Q: What is the target, and where does the binder sit on it?

A: It is a DUF4265 domain-containing protein from Bacteroidota. The site is mostly strands and loops, mixing hydrophobic patches with acidic side chains and exposed backbone. A three-helix minibinder of 69 residues lies across it.

Q: Here is the target sequence: MAEEQDKYVKILFKFFSEILNESAVETMWATIINAEKGLYKLDNIPFYAPVSCEDVVLAEYDEDEERLVYRQTIEHSGNSTIQVVMLDKTILTDDIRMIFNHLGCESEKFKEGYFVMEVLSTVKYEPIREKLNELQNDGIIDYAEPNLSNNHWY

And here is the starting binder: ELTPQERNLRNPDFAARYRRVAELIIPIATGSPDGSLRELTRLIDDARDEEELSREGRRAAEERRRARR

Co-folded model of the target and the binder:
């Protein structure tokens, strides 16, 4: 049972993935900033959509989709999104997620072998990147930085 | 002006890494060497529906406390 009816909404993101040259969709949860103005704050770390957690977006109800649909990003959060895939199948994804959680990064796991993590605007990226490179060099993971904010650009 | 993702895609090192990882993600996440991006996005949507109550419970409890003070 929902505890507050208007607190969380799900938004449909329709986008073209330039790297895969293919259309895609992704749904994400958001909190309401101002429903009358169509302003919402993202509450998921995207697996593929070209936004970041806590971005403020404009979304509008679409009669054909029968749900809120993303229109544009209004304000960037300053957070960055990192994609991580497991290469060493003898190591659990959650063990790697815990390493980065102790470095200050939350993550979302979709399935064993793949997770996305958020680097908050206030977190220094260099220690995070050093650990990512260490695990990559050891053959444990591979990773990508599809959406690095200005705070984390190097 | 470029968005952060557009900027990343203009840099060949970031673009190559992104493509390499994107190609690894699909078979891992779909559990099939023949998986597609459409299948992946459908599975992600399902997973978010399945996590709804667990995620809302954790976040809503924290936000309820904060909002009601």
């Amino acid at each position: 049972m929902a505890e507050e009816q208007d607190k969380y909404v799900k938004i449909l993101f329709k986008f073209f993935s330039e790297i895969l040259n293919e259309s895609a969709v992704e749904t994400m949860w958001a909190t309401i900033i101002n429903a009358e103005k169509g302003l919402y704050k993202l509450d998921n770390i995207p697996f593929y959509a070209p936004v970041s957690c806590e971005d403020v977006v404009l979304a509008e109800y679409d009669e054909d989709e029968e749900r809120l649909v993303y229109r544009q990003t209004i304000e960037h959060s300053g957070n960055s999104t990192i994609q991580v895939v497991m290469l060493d199948k003898t190591i659990l994804t959650d063990d790697i997620r815990m390493i980065f959680n102790h470095l200050g990064c939350e993550s979302e796991k979709f399935k064993e072998g793949y997770f996305v993590m958020e680097v908050l605007s206030t977190v220094k990226y260099e220690p995070i990147r050093e650990k990512l490179n260490e695990l990559q060099n050891d053959g444990i993971i591979d990773y990508a930085e599809p959406n690095l904010s200005n705070n984390h650009w190097y | 002006e470029l968005t952060p993702q557009e900027r990343n895609l203009r840099n060949p090192d970031f673009a190559a890494r992104y493509r390499r990882v994107a190609e690894l993600i699909i078979p891992i996440a779909t559990g099939s060497p023949d998986g597609s991006l459409r299948e992946l996005t459908r599975l992600i949507d399902d997973a978010r529906d399945e996590e709804e109550l667990s995620r809302e419970g954790r976040r809503a409890a924290e936000e309820r406390r904060r909002a009601r003070r």

What kind of evidence is there for each edit?

A: Structures and binding changes alike are computed predictions, not measurements. Each trial edits the parent sequence, meaning the best binder so far, and is compared with it.

Q: What does Ala60Trp do in helix 3?

A: The modelled interaction gets stronger, so Trp60 joins the parent sequence. Neither alanine nor tryptophan keeps a steady hold on the target here. Elsewhere, binder Pro4 and Ile28 gain packing against target Asn147 and Val85, respectively, but the contacts offer no direct explanation.

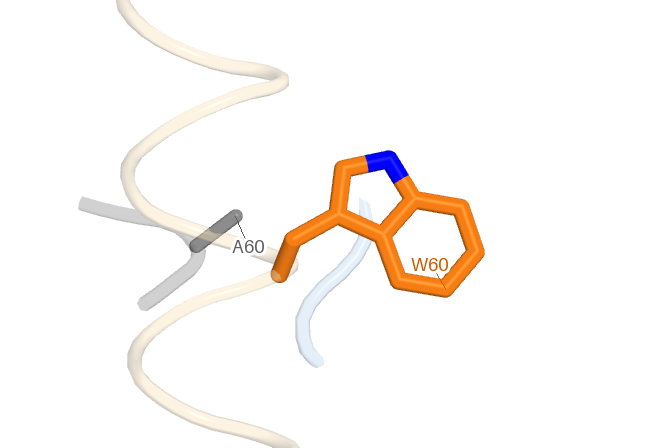
Ala60Trp, with the old side chain gray and the new one orange; target residues, blue in close-ups, are too distant to appear here. The close-ups each come from a single predicted structure, whose polar contacts are dashed; the text goes by what most predictions agree on, which may be fewer bonds.

Q: How about Arg17Ala and Arg19Met in helix 2, with Arg55Tyr in helix 3?

A: Together they are predicted to be damaging and are dropped. Ala17 gives up the salt bridge to target Glu145. Met19 adds packing against target Leu20 but loses the hydrogen bond to the target's Ile19 backbone. Tyr55 keeps none of arginine's contacts with target Asp43, Tyr8 and Trp29. Lost polar pairing is a plausible cause, though no single edit can be blamed.

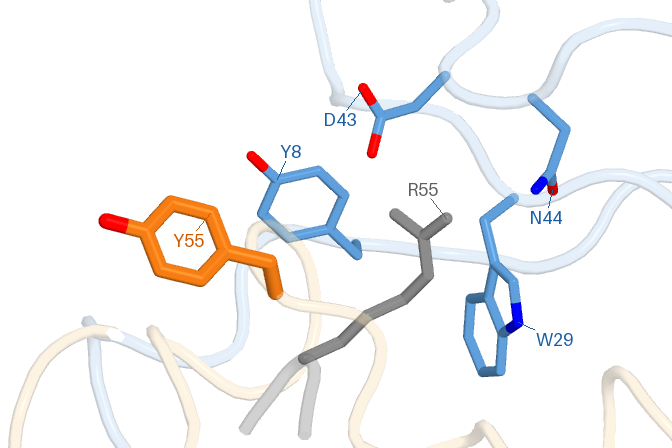
Arg55Tyr beside target Tyr8, Trp29, Asp43 and Asn44.

Q: And Ile44Tyr, in helix 3?

A: It weakens the modelled interaction. Isoleucine nestles against target Glu26, Phe47 and Phe110, and tyrosine reaches target Tyr48 as well. However, binder Ala22, Ile28 and Leu37 lose some packing, suggesting that the larger ring disturbs the fit elsewhere.

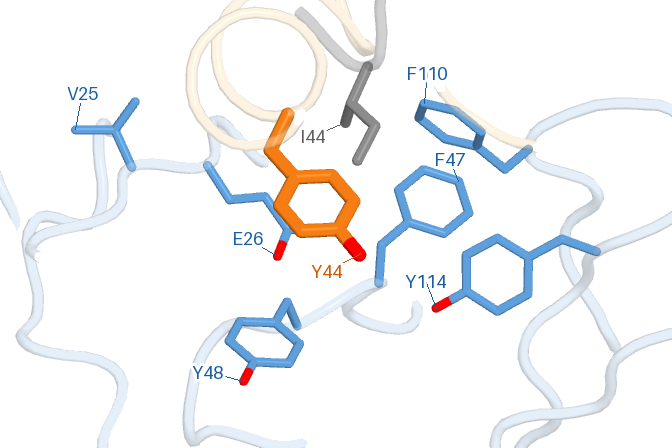
Ile44Tyr among target Glu26, Phe47, Tyr48 and Phe110.

Q: What happens with Phe14Ile and Ala29Gln in helix 2, plus Arg48Leu in helix 3?

A: This set is predicted to be severely damaging, and the binder can no longer be placed reliably. In the parent sequence, Phe14 rests against target Leu148 and Tyr154, and Ala29 against target Phe110. Binder Arg48 forms salt bridges with target Glu26 and Glu108 and hydrogen bonds to the target backbone. Leucine's side chain can do neither, making it a natural suspect, but the trial does not isolate it.

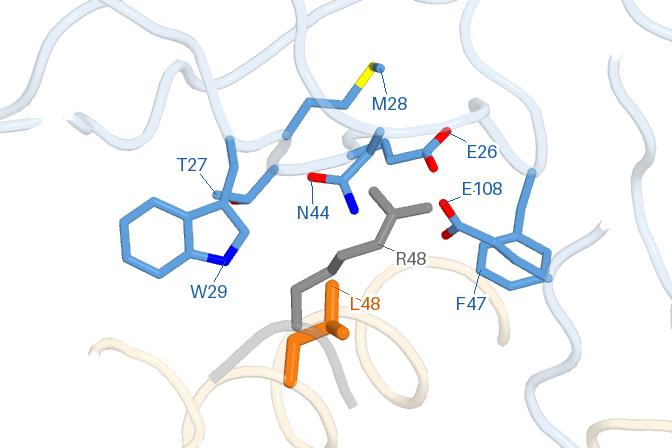
Arg48Leu with target Glu26, Thr27, Trp29, Phe47 and Glu108.

Q: What about Ala15Trp, Ala22Lys and Ile26Tyr, all in helix 2?

A: The modelled interaction gets much weaker, leaving the binder's placement uncertain. Binder Ala15 only grazes target Ile19, while binder Ala22 and Ile26 lean on target Leu20. Adding this much bulk and a charge may crowd that hydrophobic loop, though there are no trustworthy new contacts to confirm it.

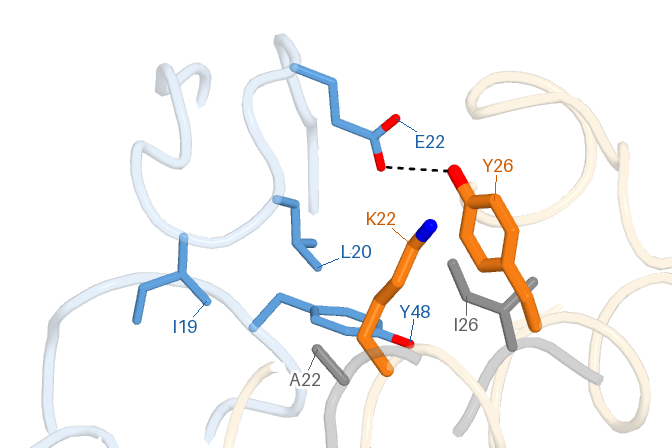
Ala22Lys and Ile26Tyr near target Ile19, Leu20, Glu22 and Tyr48.

Q: Back in helix 3, how does Ile44Val fare?

A: It is predicted to be damaging. The shorter side chain still meets target Phe47 and Phe110 but no longer reaches target Glu26. Since tyrosine also does worse, isoleucine seems the closest fit of the three in this parent sequence.

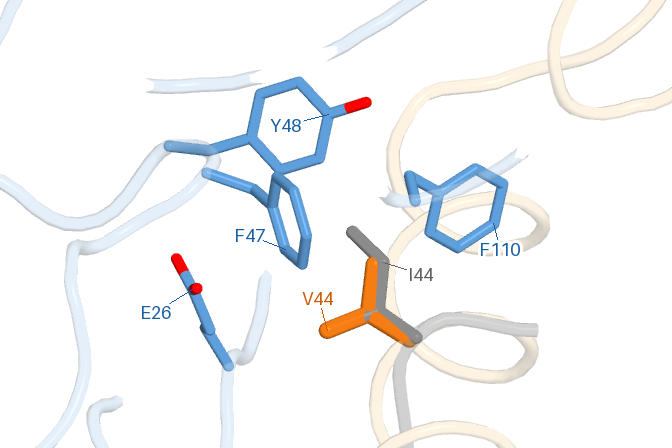
Ile44Val with target Glu26, Phe47, Tyr48 and Phe110.

Q: What comes of Leu24Phe in helix 2, with Glu52Asp and Arg59Gly in helix 3?

A: The result is a far weaker modelled interaction. Phe24 keeps target Val85 and adds target Leu87, but Asp52 lets go of target Trp29, and Gly59 of target Asp6 and Lys7. Glycine also tends to destabilize helices. These losses may outweigh the added packing, although the individual effects cannot be separated.

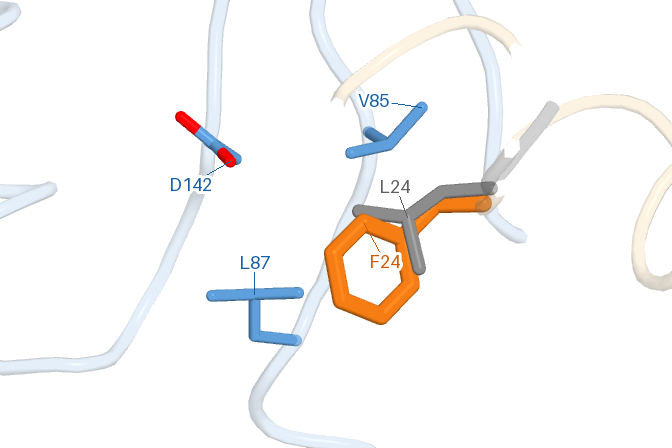
Leu24Phe beside target Val85, Leu87 and Asp142.

Q: And Arg20Asn alone, in helix 2?

A: It is predicted to be highly damaging, with no dependable bound arrangement. Binder Arg20 forms a salt bridge with target Asp142. Asparagine is shorter and neutral, so the likely lesson is that reach and positive charge matter here.

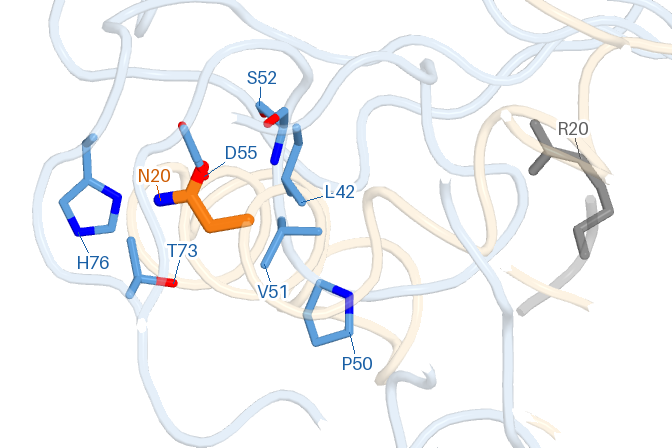
Arg20Asn, overlaid on the earlier design's pose, with target Pro50, Val51, Ser52 and Asp55 among the residues drawn.

Q: What does Ser32Asp do in the loop between helices 2 and 3?

A: The modelled interaction gets weaker. Neither residue makes lasting contact with the target, and the scattered gains and losses elsewhere do not explain the result.

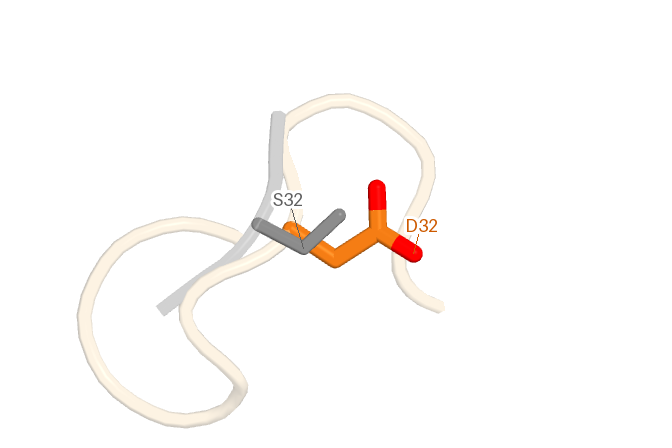
Ser32Asp, with no target residue near enough to draw.

Q: How about Asp45Leu in helix 3?

A: That edit is predicted to be damaging. Aspartate hydrogen-bonds to target Thr27, whereas leucine merely rests against it. This part of the target strand appears to prefer a polar partner.

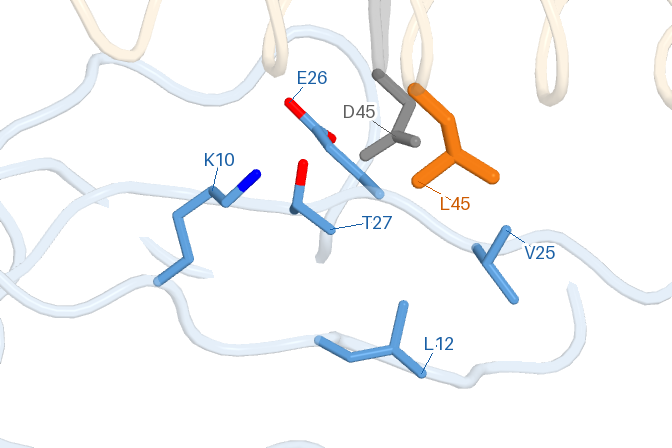
Asp45Leu near target Lys10, Val25, Glu26 and Thr27.

Q: In helix 1, what is the effect of Gln5Phe?

A: It is predicted to be tolerated, without an advantage, so Gln5 stays. Glutamine touches target Pro50, and the ring extends that contact to target Pro146 and Asn147. Neighbouring binder Pro4 and Leu9 lose packing, which may cancel the gain.

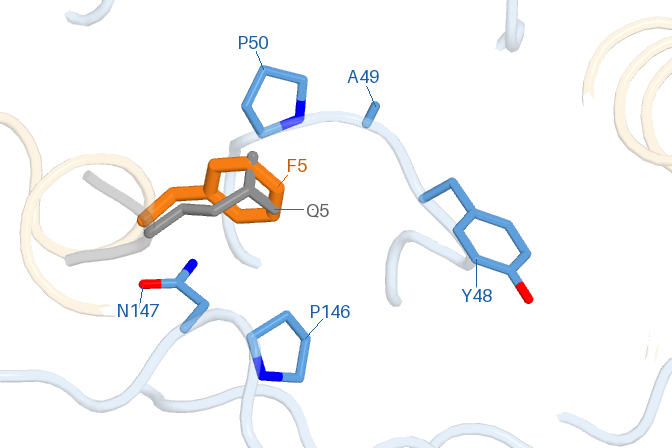
Gln5Phe with target Pro50, Pro146 and Asn147.

Q: And Ala22Gln, in helix 2?

A: The modelled interaction is essentially unchanged, and alanine is retained. Glutamine preserves the contact with target Leu20 and adds hydrogen bonds to target Tyr48 and Gln83. There is evidently room for it, but the new bonds may only repay the cost of taking its amide out of water.

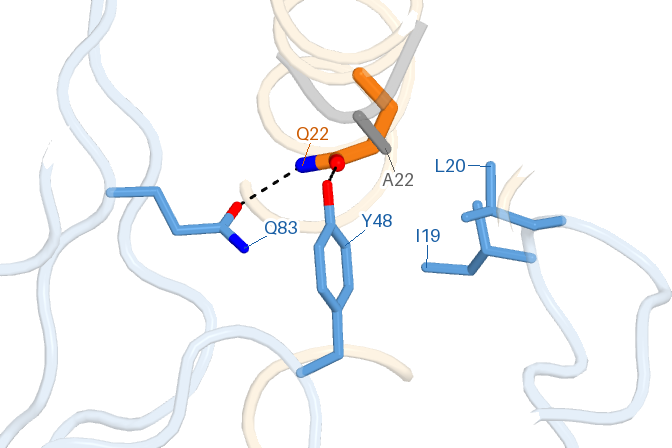
Ala22Gln among target Ile19, Leu20, Tyr48 and Gln83.

Q: What happens with Leu37Met in helix 3?

A: It gives a weaker modelled interaction. Both side chains meet target Leu20, Glu22 and Tyr48, but methionine misses target Ala24. Branched leucine probably fills this space better than a slender, flexible chain.

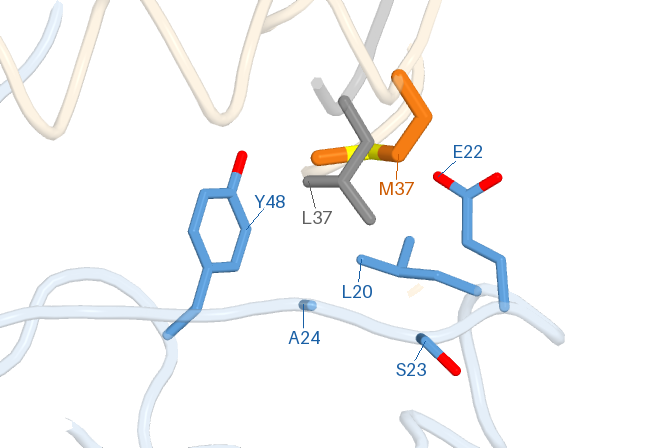
Leu37Met with target Leu20, Glu22, Ala24 and Tyr48.

Q: A turn along that helix, what about Thr41Lys?

A: The modelled interaction weakens sharply. Threonine sits against target Val25, while lysine lies against target Ser23 and Ala24 instead. Binder Ala22 and Leu37 also lose packing, so a long, charged side chain seems to fit poorly here.

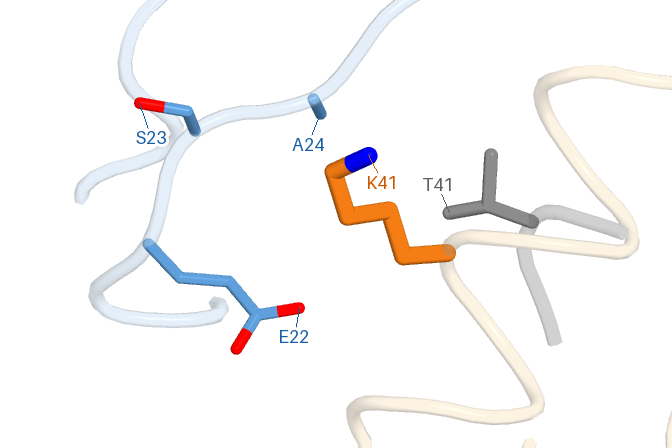
Thr41Lys near target Glu22, Ser23 and Ala24, with the old binder overlaid on the new pose.

Q: How does Asn8Thr fare in helix 1?

A: It is predicted to be advantageous and joins Trp60 in the parent sequence. Threonine keeps asparagine's hydrogen bonds to the backbone of target Glu145 and Pro146, and also presses against that proline. Offering both a hydroxyl and a methyl group plausibly suits this loop. Binder Arg17 gains a hydrogen bond to target Tyr154 too, but that also appears in variants that fare worse.

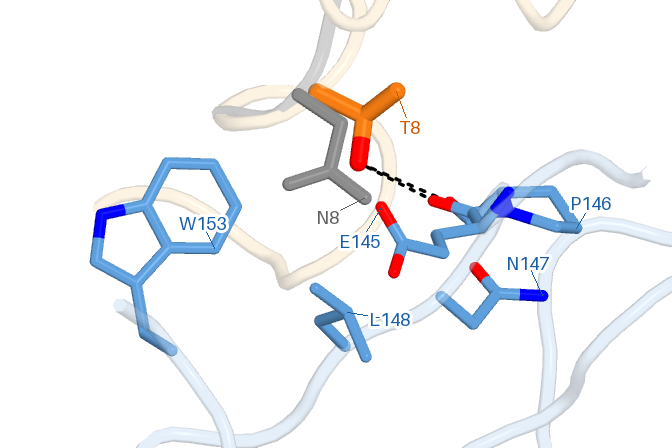
Asn8Thr beside target Glu145, Pro146, Leu148 and Trp153.

Q: What does Gln5Met do in the same helix?

A: The modelled interaction holds level, so the edit is not kept. Methionine retains target Pro50 and adds target Pro146. As with phenylalanine, extra hydrophobic contact here brings no clear benefit.

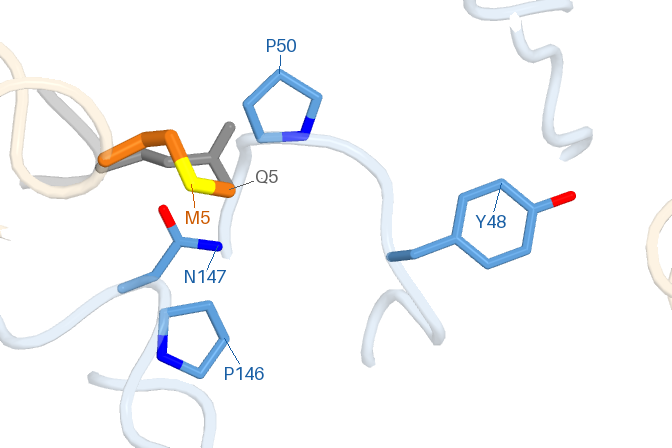
Gln5Met with target Tyr48, Pro50, Pro146 and Asn147.

Q: And Ile44Val, Asp45Glu and Arg58Trp together, in helix 3?

A: The modelled interaction gets stronger, and all three are carried forward. Glu45 gives up aspartate's salt bridge to target Lys10, but keeps the hydrogen bond to target Thr27, adds bonding to its backbone and lies against target Glu26 and Thr27. Val44 touches target Glu26 and Tyr48 as well as Phe47 and Phe110, which isoleucine meets in this parent sequence. Position 58 has no stable target contact before or after. Valine alone is predicted to be damaging in the earlier parent sequence, so its companions may compensate or change its fit, but none can take sole credit.

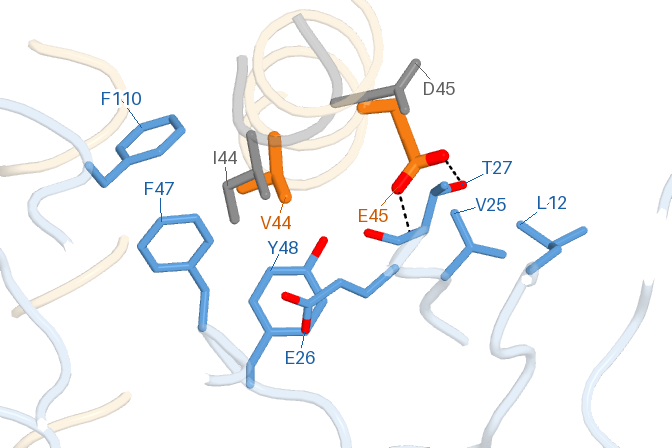
Ile44Val and Asp45Glu with target Glu26, Thr27, Phe47, Tyr48 and Phe110.

Q: Which design is best overall?

A: The one carrying Asn8Thr, Ile44Val, Asp45Glu, Arg58Trp and Ala60Trp, whose modelled interaction is much stronger than the starting binder's. Its sequence is: ELTPQERTLRNPDFAARYRRVAELIIPIATGSPDGSLRELTRLVEDARDEEELSREGWRWAEERRRARR

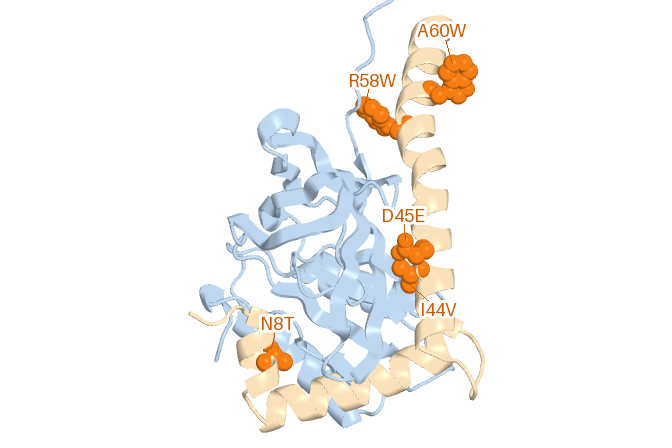
The final complex, with the target pale blue, the binder pale orange and the side chains that differ from the start as orange spheres.

Q: What does this target want from a binder?

A: The predictions favor a closely fitted hydrophobic centre. Binder Val21, Leu24 and Ile28 cover target Val85, while binder Leu40 and Val44 meet the aromatic patch around target Tyr48 and Phe110. They favor leucine at binder position 37, compact threonine at 41 and a branched aliphatic residue at 44, whose best size seems to depend on context.

Around that centre, they favor polar side chains with the reach to meet their partners. Binder Arg20 pairs with target Asp142, and binder Arg17, Arg48 and Arg55 engage other target acids, though these three are only edited in groups. Threonine suits binder position 8, and an acidic hydrogen-bond acceptor suits 45. Binder positions 5 and 22 accept some larger residues without benefit.

The predictions argue against removing those arginines, or placing aspartate at 32, lysine at 41, tyrosine at 44 or leucine at 45. Added contacts alone do not ensure a stronger modelled interaction.